Researcher: The target is a SnoaL-like polyketide cyclase from Streptomycetaceae.

Target sequence: MAAQDAAGNGWSAVGYFYTALSTGDAGLMADAVDQDWTDVPSHPGLGTGVAGAEQLVGEIRSVFPDLTENITAVSRGGDRVHVSLLHCGTHSAEFAGVPATYKYVCFRGEETHTITHGLISTTEHWEDIDQFRKEVGA

Starting minibinder: MSERSRESLSRITAAAEEFLNRHGIEVTIDEDRVELRYGDIRVEAPLAGLTETERALALFQLMDKFFARIR

Predicted starting complex, target first:
């Protein structure tokens, strides 16, 4: 509640979101997402809200311990912030049906964050899985 | 913090600057401060003594302050 009143229209939240993912500081998600936050698509084991977003940081970095989110473009329409990026990291656990290859790879992503009361309430995401599979030789 | 994480934060910051520039908003970043300017509207935040993470976040926080003043 208080954080949403201080954060304004969601730019701070977007900053916290990507900083958490790119540094592994999962606690920053408390300033990025609201208590009802959902990842879209999601998976059966991923929670919602701040705890779900913190879990996401841990899950992704268990696959790519050196993950970075390399933003290439930002745009916005109303309450939706769109981010184009490259996910980069060393493929260190099963991902997209491919066992660890330990190759350093980059693959495209597109993400759209819905801003509700200054925090991210929904993150819609797409990853170029074909690019990932090609990069790791699968 | 790793070098790749540092570079990622720099890219996150650069992407935000490009977005602001596309909207006619001037961005000035130096060791001591960050400032956004649009016509007569000016907002700034200090950067001195901040970690690299805090410096990146300062820009996004300043964007919230700035857009709250635009109509």
């Amino acid at each position: 509640m208080a954080a949403q009143d201080a954060a304004g229209n969601g730019w701070s939240a977007v900053g916290y979101f990507y900083t958490a993912l790119s540094t592994g500081d999962a606690g920053l998600m408390a300033d990025a997402v609201d208590q009802d936050w959902t990842d879209v698509p999601s998976h059966p084991g991923l929670g919602t809200g701040v705890a779900g977003a913190e879990q996401l940081v841990g899950e992704i970095r268990s696959v790519f311990p050196d993950l970075t989110e390399n933003i290439t473009a930002v745009s916005r329409g109303g309450d939706r912030v769109h981010v184009s990026l490259l996910h980069c990291g060393t493929h260190s656990a099963e991902f997209a049906g491919v066992p660890a290859t330990y190759k350093y790879v980059c693959f495209r992503g597109e993400e759209t964050h819905t801003i509700t009361h200054g925090l991210i309430s929904t993150t819609e995401h797409w990853e170029d899985i074909d690019q990932f599979r090609k990069e790791v030789g699968a | 913090m790793s070098e790749r994480s540092r570079e990622s934060l720099s890219r996150i910051t650069a992407a935000a600057e490009e977005f602001l520039n596309r909207h006619g908003i001037e961005v000035t970043i130096d060791e001591d401060r960050v400032e956004l300017r649009y016509g007569d509207i000016r907002v700034e935040a200090p950067l001195a003594g901040l970690t690299e993470t805090e410096r990146a976040l300062a820009l996004f926080q300043l964007m919230d302050k700035f857009f709250a003043r635009i109509r």

Modeller: All structures and binding outcomes here come from computational predictions of the interface, not measurements.

Researcher: The first step is I25R/D64Q. Binder I25, in a loop, has no steady contact. D64, in helix 2, touches target G8 and W11 and hydrogen-bonds to the backbone from N9 to S12. True or false: predicted binding changes very little.

Modeller: False; it deteriorates sharply. The binder docks differently, with Q64 at target Y18, T19, S22 and E69, and R25 making no steady contact. Losing those backbone bonds may be responsible, though the changes come together.

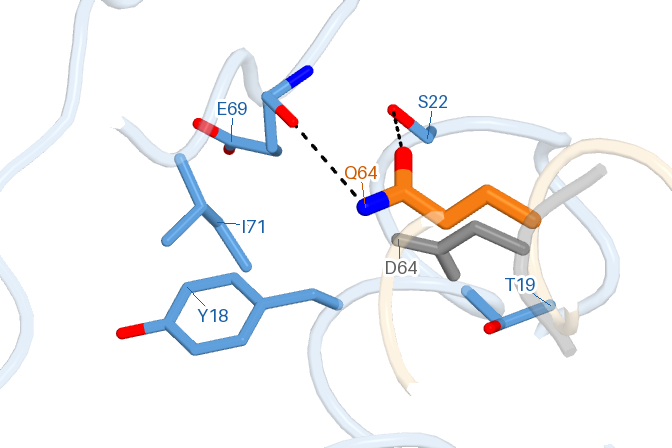
D64Q near target Y18, T19, S22 and E69, with the old binder laid onto the new pose (old side chain gray, new orange, target residues blue). The close-ups each come from a single predicted structure, whose polar contacts are dashed; the discussion ignores those that don't recur across predictions.

Researcher: What's the likely effect of S5H/L57R? Binder S5 hydrogen-bonds to the backbone of target S22, and L57 rests on target G15 and Y16.

Modeller: Likely a large loss in binding. H5 has no lasting contact, while R57 lies against target Y16 and T19. A charged side chain may suit leucine's nonpolar patch poorly, but either change could be responsible.

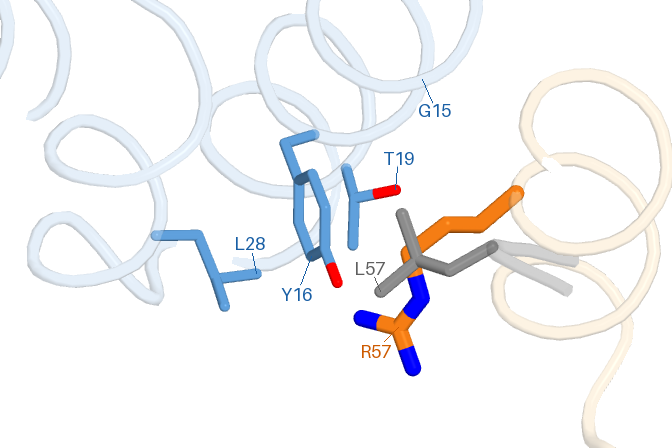
L57R with target G15, Y16 and T19.

Researcher: Evaluate E18V, where the binder's glutamate only grazes target T72: better, worse or equivalent?

Modeller: Equivalent, as predicted binding goes. V18 makes no steady contact, and the pose shifts, trading bonds at target S22 and D66 for others at N70 and I71. The position seems peripheral.

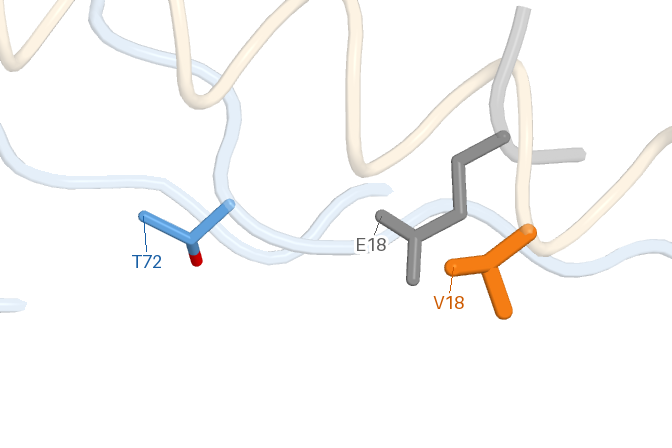
E18V near target T72.

Researcher: D64S replaces only the binder aspartate that holds the target's N9–S12 backbone. Is it true that binding barely changes?

Modeller: No; predicted binding falls steeply. The pose shifts and S64 has no stable contact. That target stretch leads into a helix, where exposed backbone NH groups welcome a negative charge. Serine probably lacks both the charge and the reach.

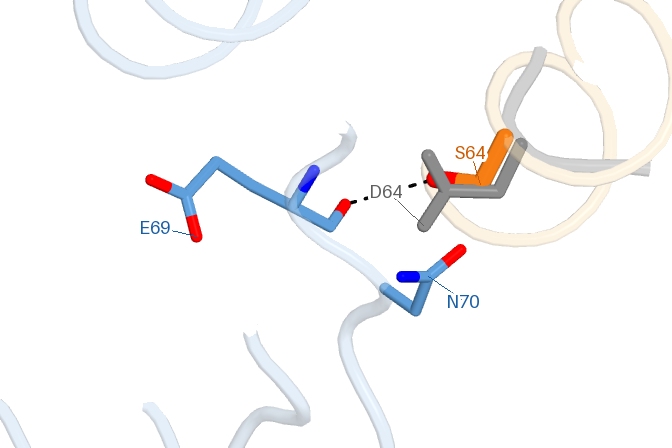
D64S near target E69 and N70, with the old binder laid onto the new pose.

Researcher: What should I expect from I12F/L57N? Binder I12 sits against target Y18 and I71, and L57 against G15 and Y16.

Modeller: Likely much weaker binding. F12 only brushes target E69 and I71, and N57 keeps just Y16. The ring may fit badly, or asparagine may cover too little nonpolar surface.

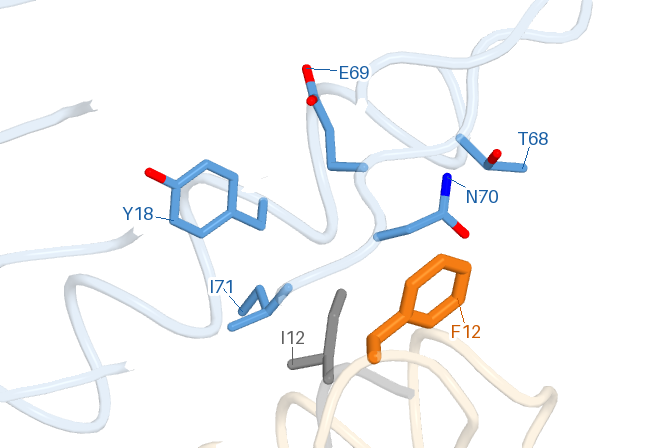
I12F with target Y18, E69 and I71.

Researcher: Binder F60 lies against target W11 and G15. Is F60N better, worse or equivalent?

Modeller: Far worse in the prediction, with no reliable docking. Glycine leaves room on the target helix for a flat ring, which a small polar amide presumably cannot replace.

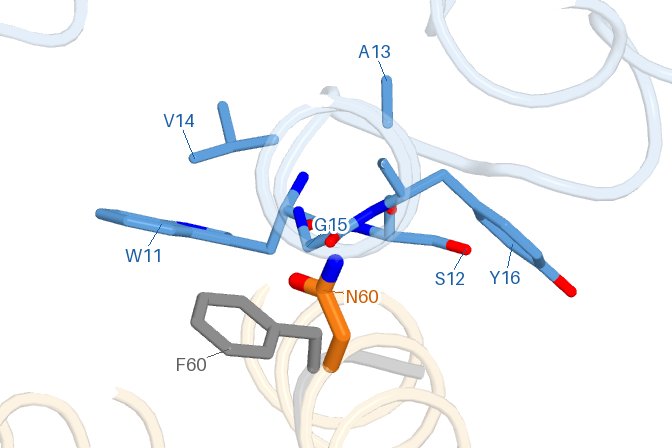
F60N laid onto the earlier pose, near target W11 and G15.

Researcher: L57F/F60I alters both binder residues covering target G15, along with their contacts to Y16 and W11. True or false: this makes little difference.

Modeller: False; predicted binding deteriorates badly, and the placement becomes uncertain. Both residues remain hydrophobic, so shape probably matters at one position or both.

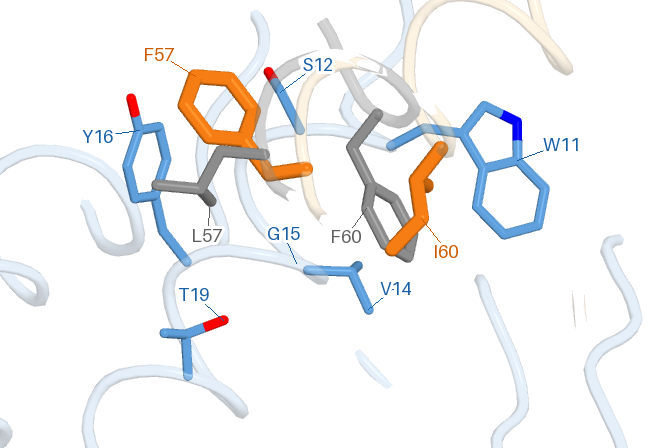
L57F/F60I with target W11, G15 and Y16.

Researcher: What's the likely effect of R4E/R11Y? Binder R4 forms a salt bridge with target D66 and touches Y104, while R11 touches target N70.

Modeller: Likely no real change. E4 loses its hold, while Y11 meets target N70 and T72. Added packing along that strand may offset the losses, or the salt bridge may contribute little.

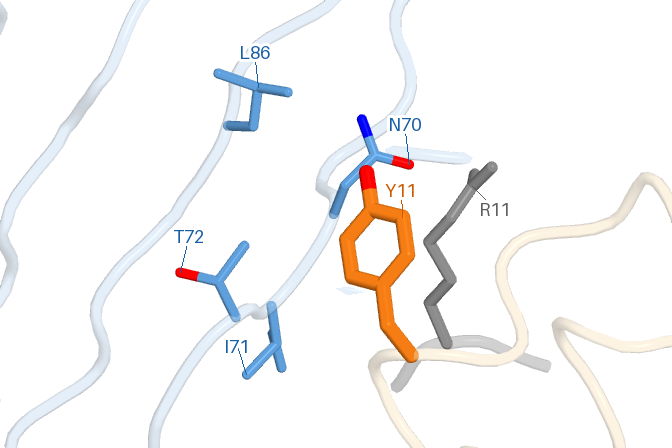
R11Y with target N70 and T72.

Researcher: Evaluate R4K/L57M, replacing the binder's arginine at target D66 and Y104 and its leucine at G15 and Y16.

Modeller: Predicted to be equivalent. K4 keeps target Y104 without the salt bridge, and M57 covers S12, G15 and Y16. Flexible, nonpolar methionine seems an adequate stand-in for leucine.

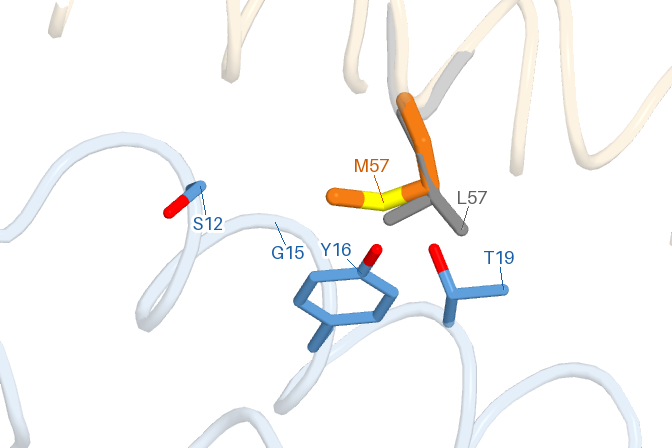
L57M with target S12, G15 and Y16.

Researcher: Binder A15, in helix 1, touches target I71. Does A15R leave binding much the same?

Modeller: No; modelled binding drops sharply. R15 touches target I71 and T72 and hydrogen-bonds to T72's backbone, while binder R11 loses target N70. Despite the new bond, arginine may be too bulky so close to the strand.

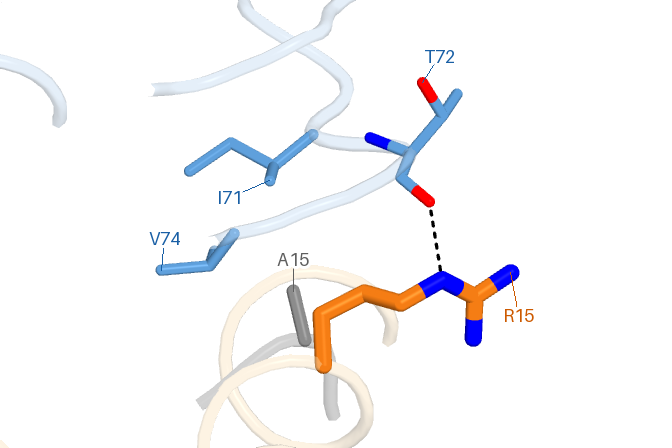
A15R with target I71, T72 and V74.

Researcher: What would S8Q/D64N do? Binder S8 touches target T68 and hydrogen-bonds to S22 and the E69 backbone. D64 holds the target's N9–S12 backbone.

Modeller: Likely a large loss in binding, with no dependable pose. Asparagine keeps aspartate's size without its charge, which may weaken the helix cap, but glutamine could also crowd position 8.

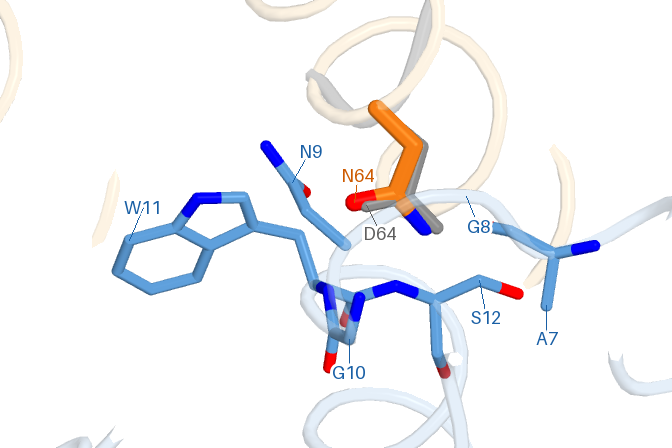
D64N laid onto the earlier pose, near target A7 through S12.

Researcher: How does F60I rate alone, replacing the binder's ring at target W11 and G15?

Modeller: As a much worse binder in the prediction; no convincing complex emerges. This change is damaging even without L57F, suggesting that a branched hydrophobe cannot substitute for a flat aromatic face.

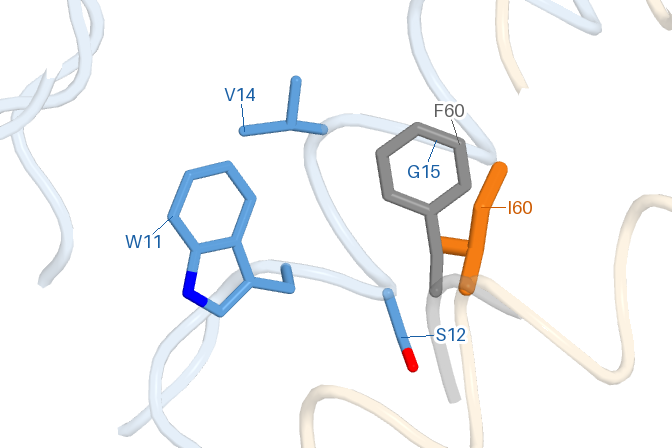
F60I with target W11, V14 and G15.

Researcher: R4Y/D64W replaces the binder's arginine at target D66 and Y104 and its aspartate at the N9–S12 backbone. True or false: little changes.

Modeller: False; predicted binding deteriorates severely and the docking is unresolved. Position 4 tolerates other changes, so I suspect the bulky tryptophan, which cannot accept aspartate's hydrogen bonds.

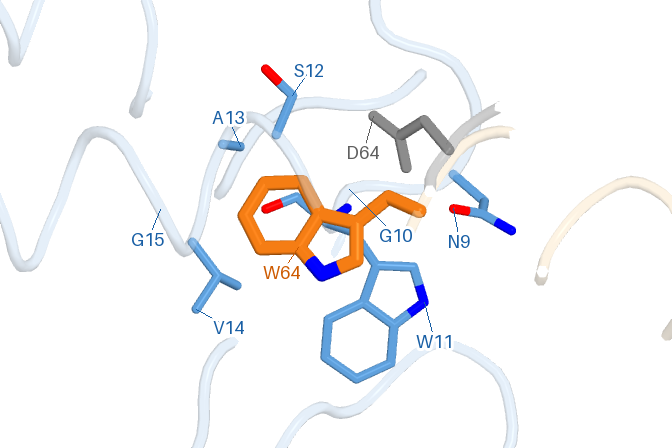
D64W laid onto the earlier pose, near target N9 through G15.

Researcher: What's the likely effect of S8A, given the binder serine's contact with target T68 and bonds to S22 and E69?

Modeller: Likely a gain in binding, making this the best design so far. A8 keeps only target T68, and binder D64 adds a bond to target S12, though that also appears in poorer variants. Perhaps serine's bonds don't repay the cost of shedding water, and alanine also favors the helix.

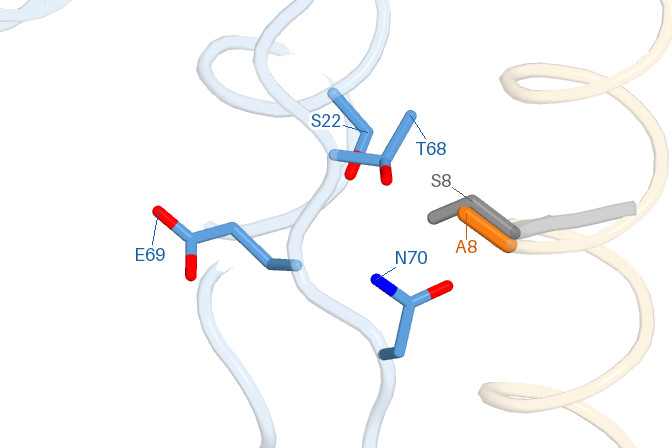
S8A with target S22, T68 and E69.

Researcher: With S8A carried forward, evaluate F19Y. Binder F19 touches target W11, V74, S75 and R76.

Modeller: Equivalent in the prediction, so F19 stays. Y19 retains all those target contacts except V74. The ring seems to do the work, with the hydroxyl adding little.

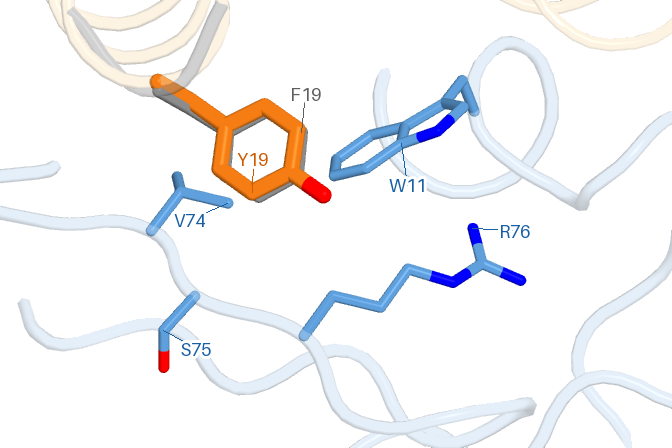
F19Y with target W11, V74, S75 and R76.

Researcher: D64E lengthens the binder side chain that bonds to target N9 through S12. True or false: it performs much like the best design so far.

Modeller: False; predicted binding deteriorates. E64 still touches target G8 and bonds with N9 and S12, but loses G10 and W11. The charge survives, yet the extra carbon probably spoils the capping geometry.

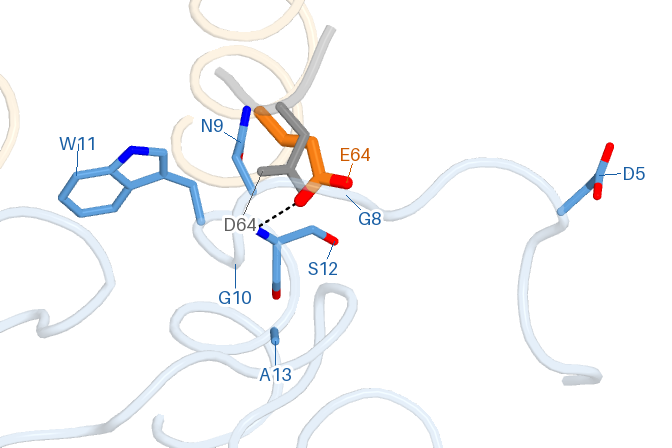
D64E with target G8 through S12.

Researcher: What's the likely effect of S5T/F60Y? Binder S5 bonds to the backbone of target S22, and F60 covers target W11 and G15.

Modeller: Likely a gain in binding, so both changes stay. T5 only skims target S22, T23 and T68, Y60 keeps W11 and G15, and binder R4 loses its salt bridge. The contacts don't explain the gain, and neither change can be credited alone.

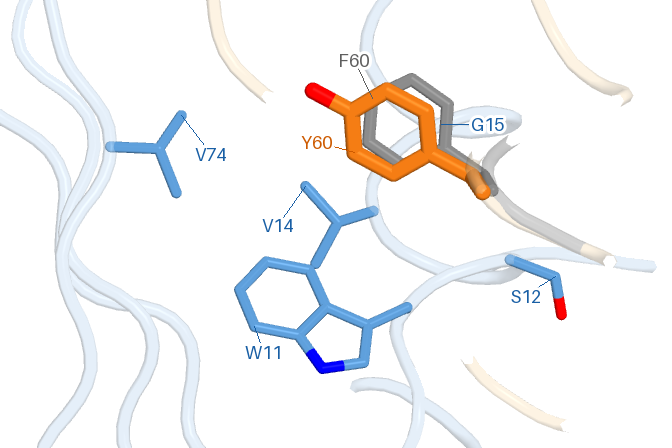
F60Y with target W11, V14 and G15.

Researcher: Which design is best overall?

Modeller: S5T/S8A/F60Y, which has a confidently modelled interface and is predicted to bind far better than the start.

Final sequence: MSERTREALSRITAAAEEFLNRHGIEVTIDEDRVELRYGDIRVEAPLAGLTETERALALYQLMDKFFARIR

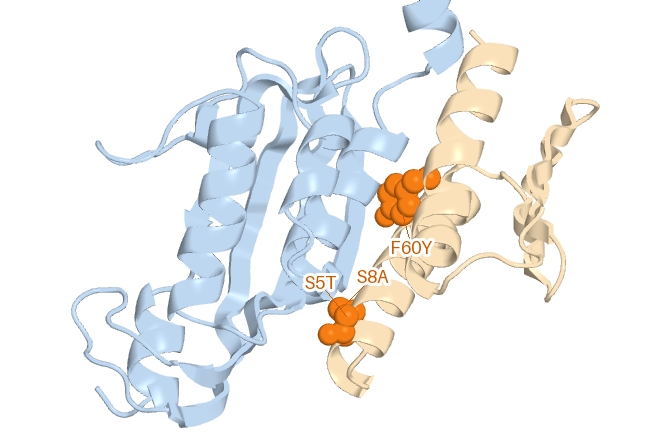
The final complex, with the target pale blue, the binder pale orange and side chains that differ from the start as orange spheres.

Researcher: What does this target want from a binder?

Modeller: The predictions favor aspartate at binder position 64, capping the target helix around N9–S12, and an aromatic ring at 60 over target W11 and G15. Binder F19 (or tyrosine), M63 and F67 also surround target W11, while leucine or methionine at 57 covers target G15 and Y16, and binder Q61 hydrogen-bonds to Y16.

Along binder helix 1, they favor alanine at 8 and 15, against target T68 and I71, with I12 retained against target Y18. Binder positions 4, 11 and 18 look more forgiving. They argue against replacing D64, removing the ring at 60 or putting arginine at 15. Polar residues at 57 and extra bulk at 8 or 12 also look risky, though that evidence comes only from paired changes.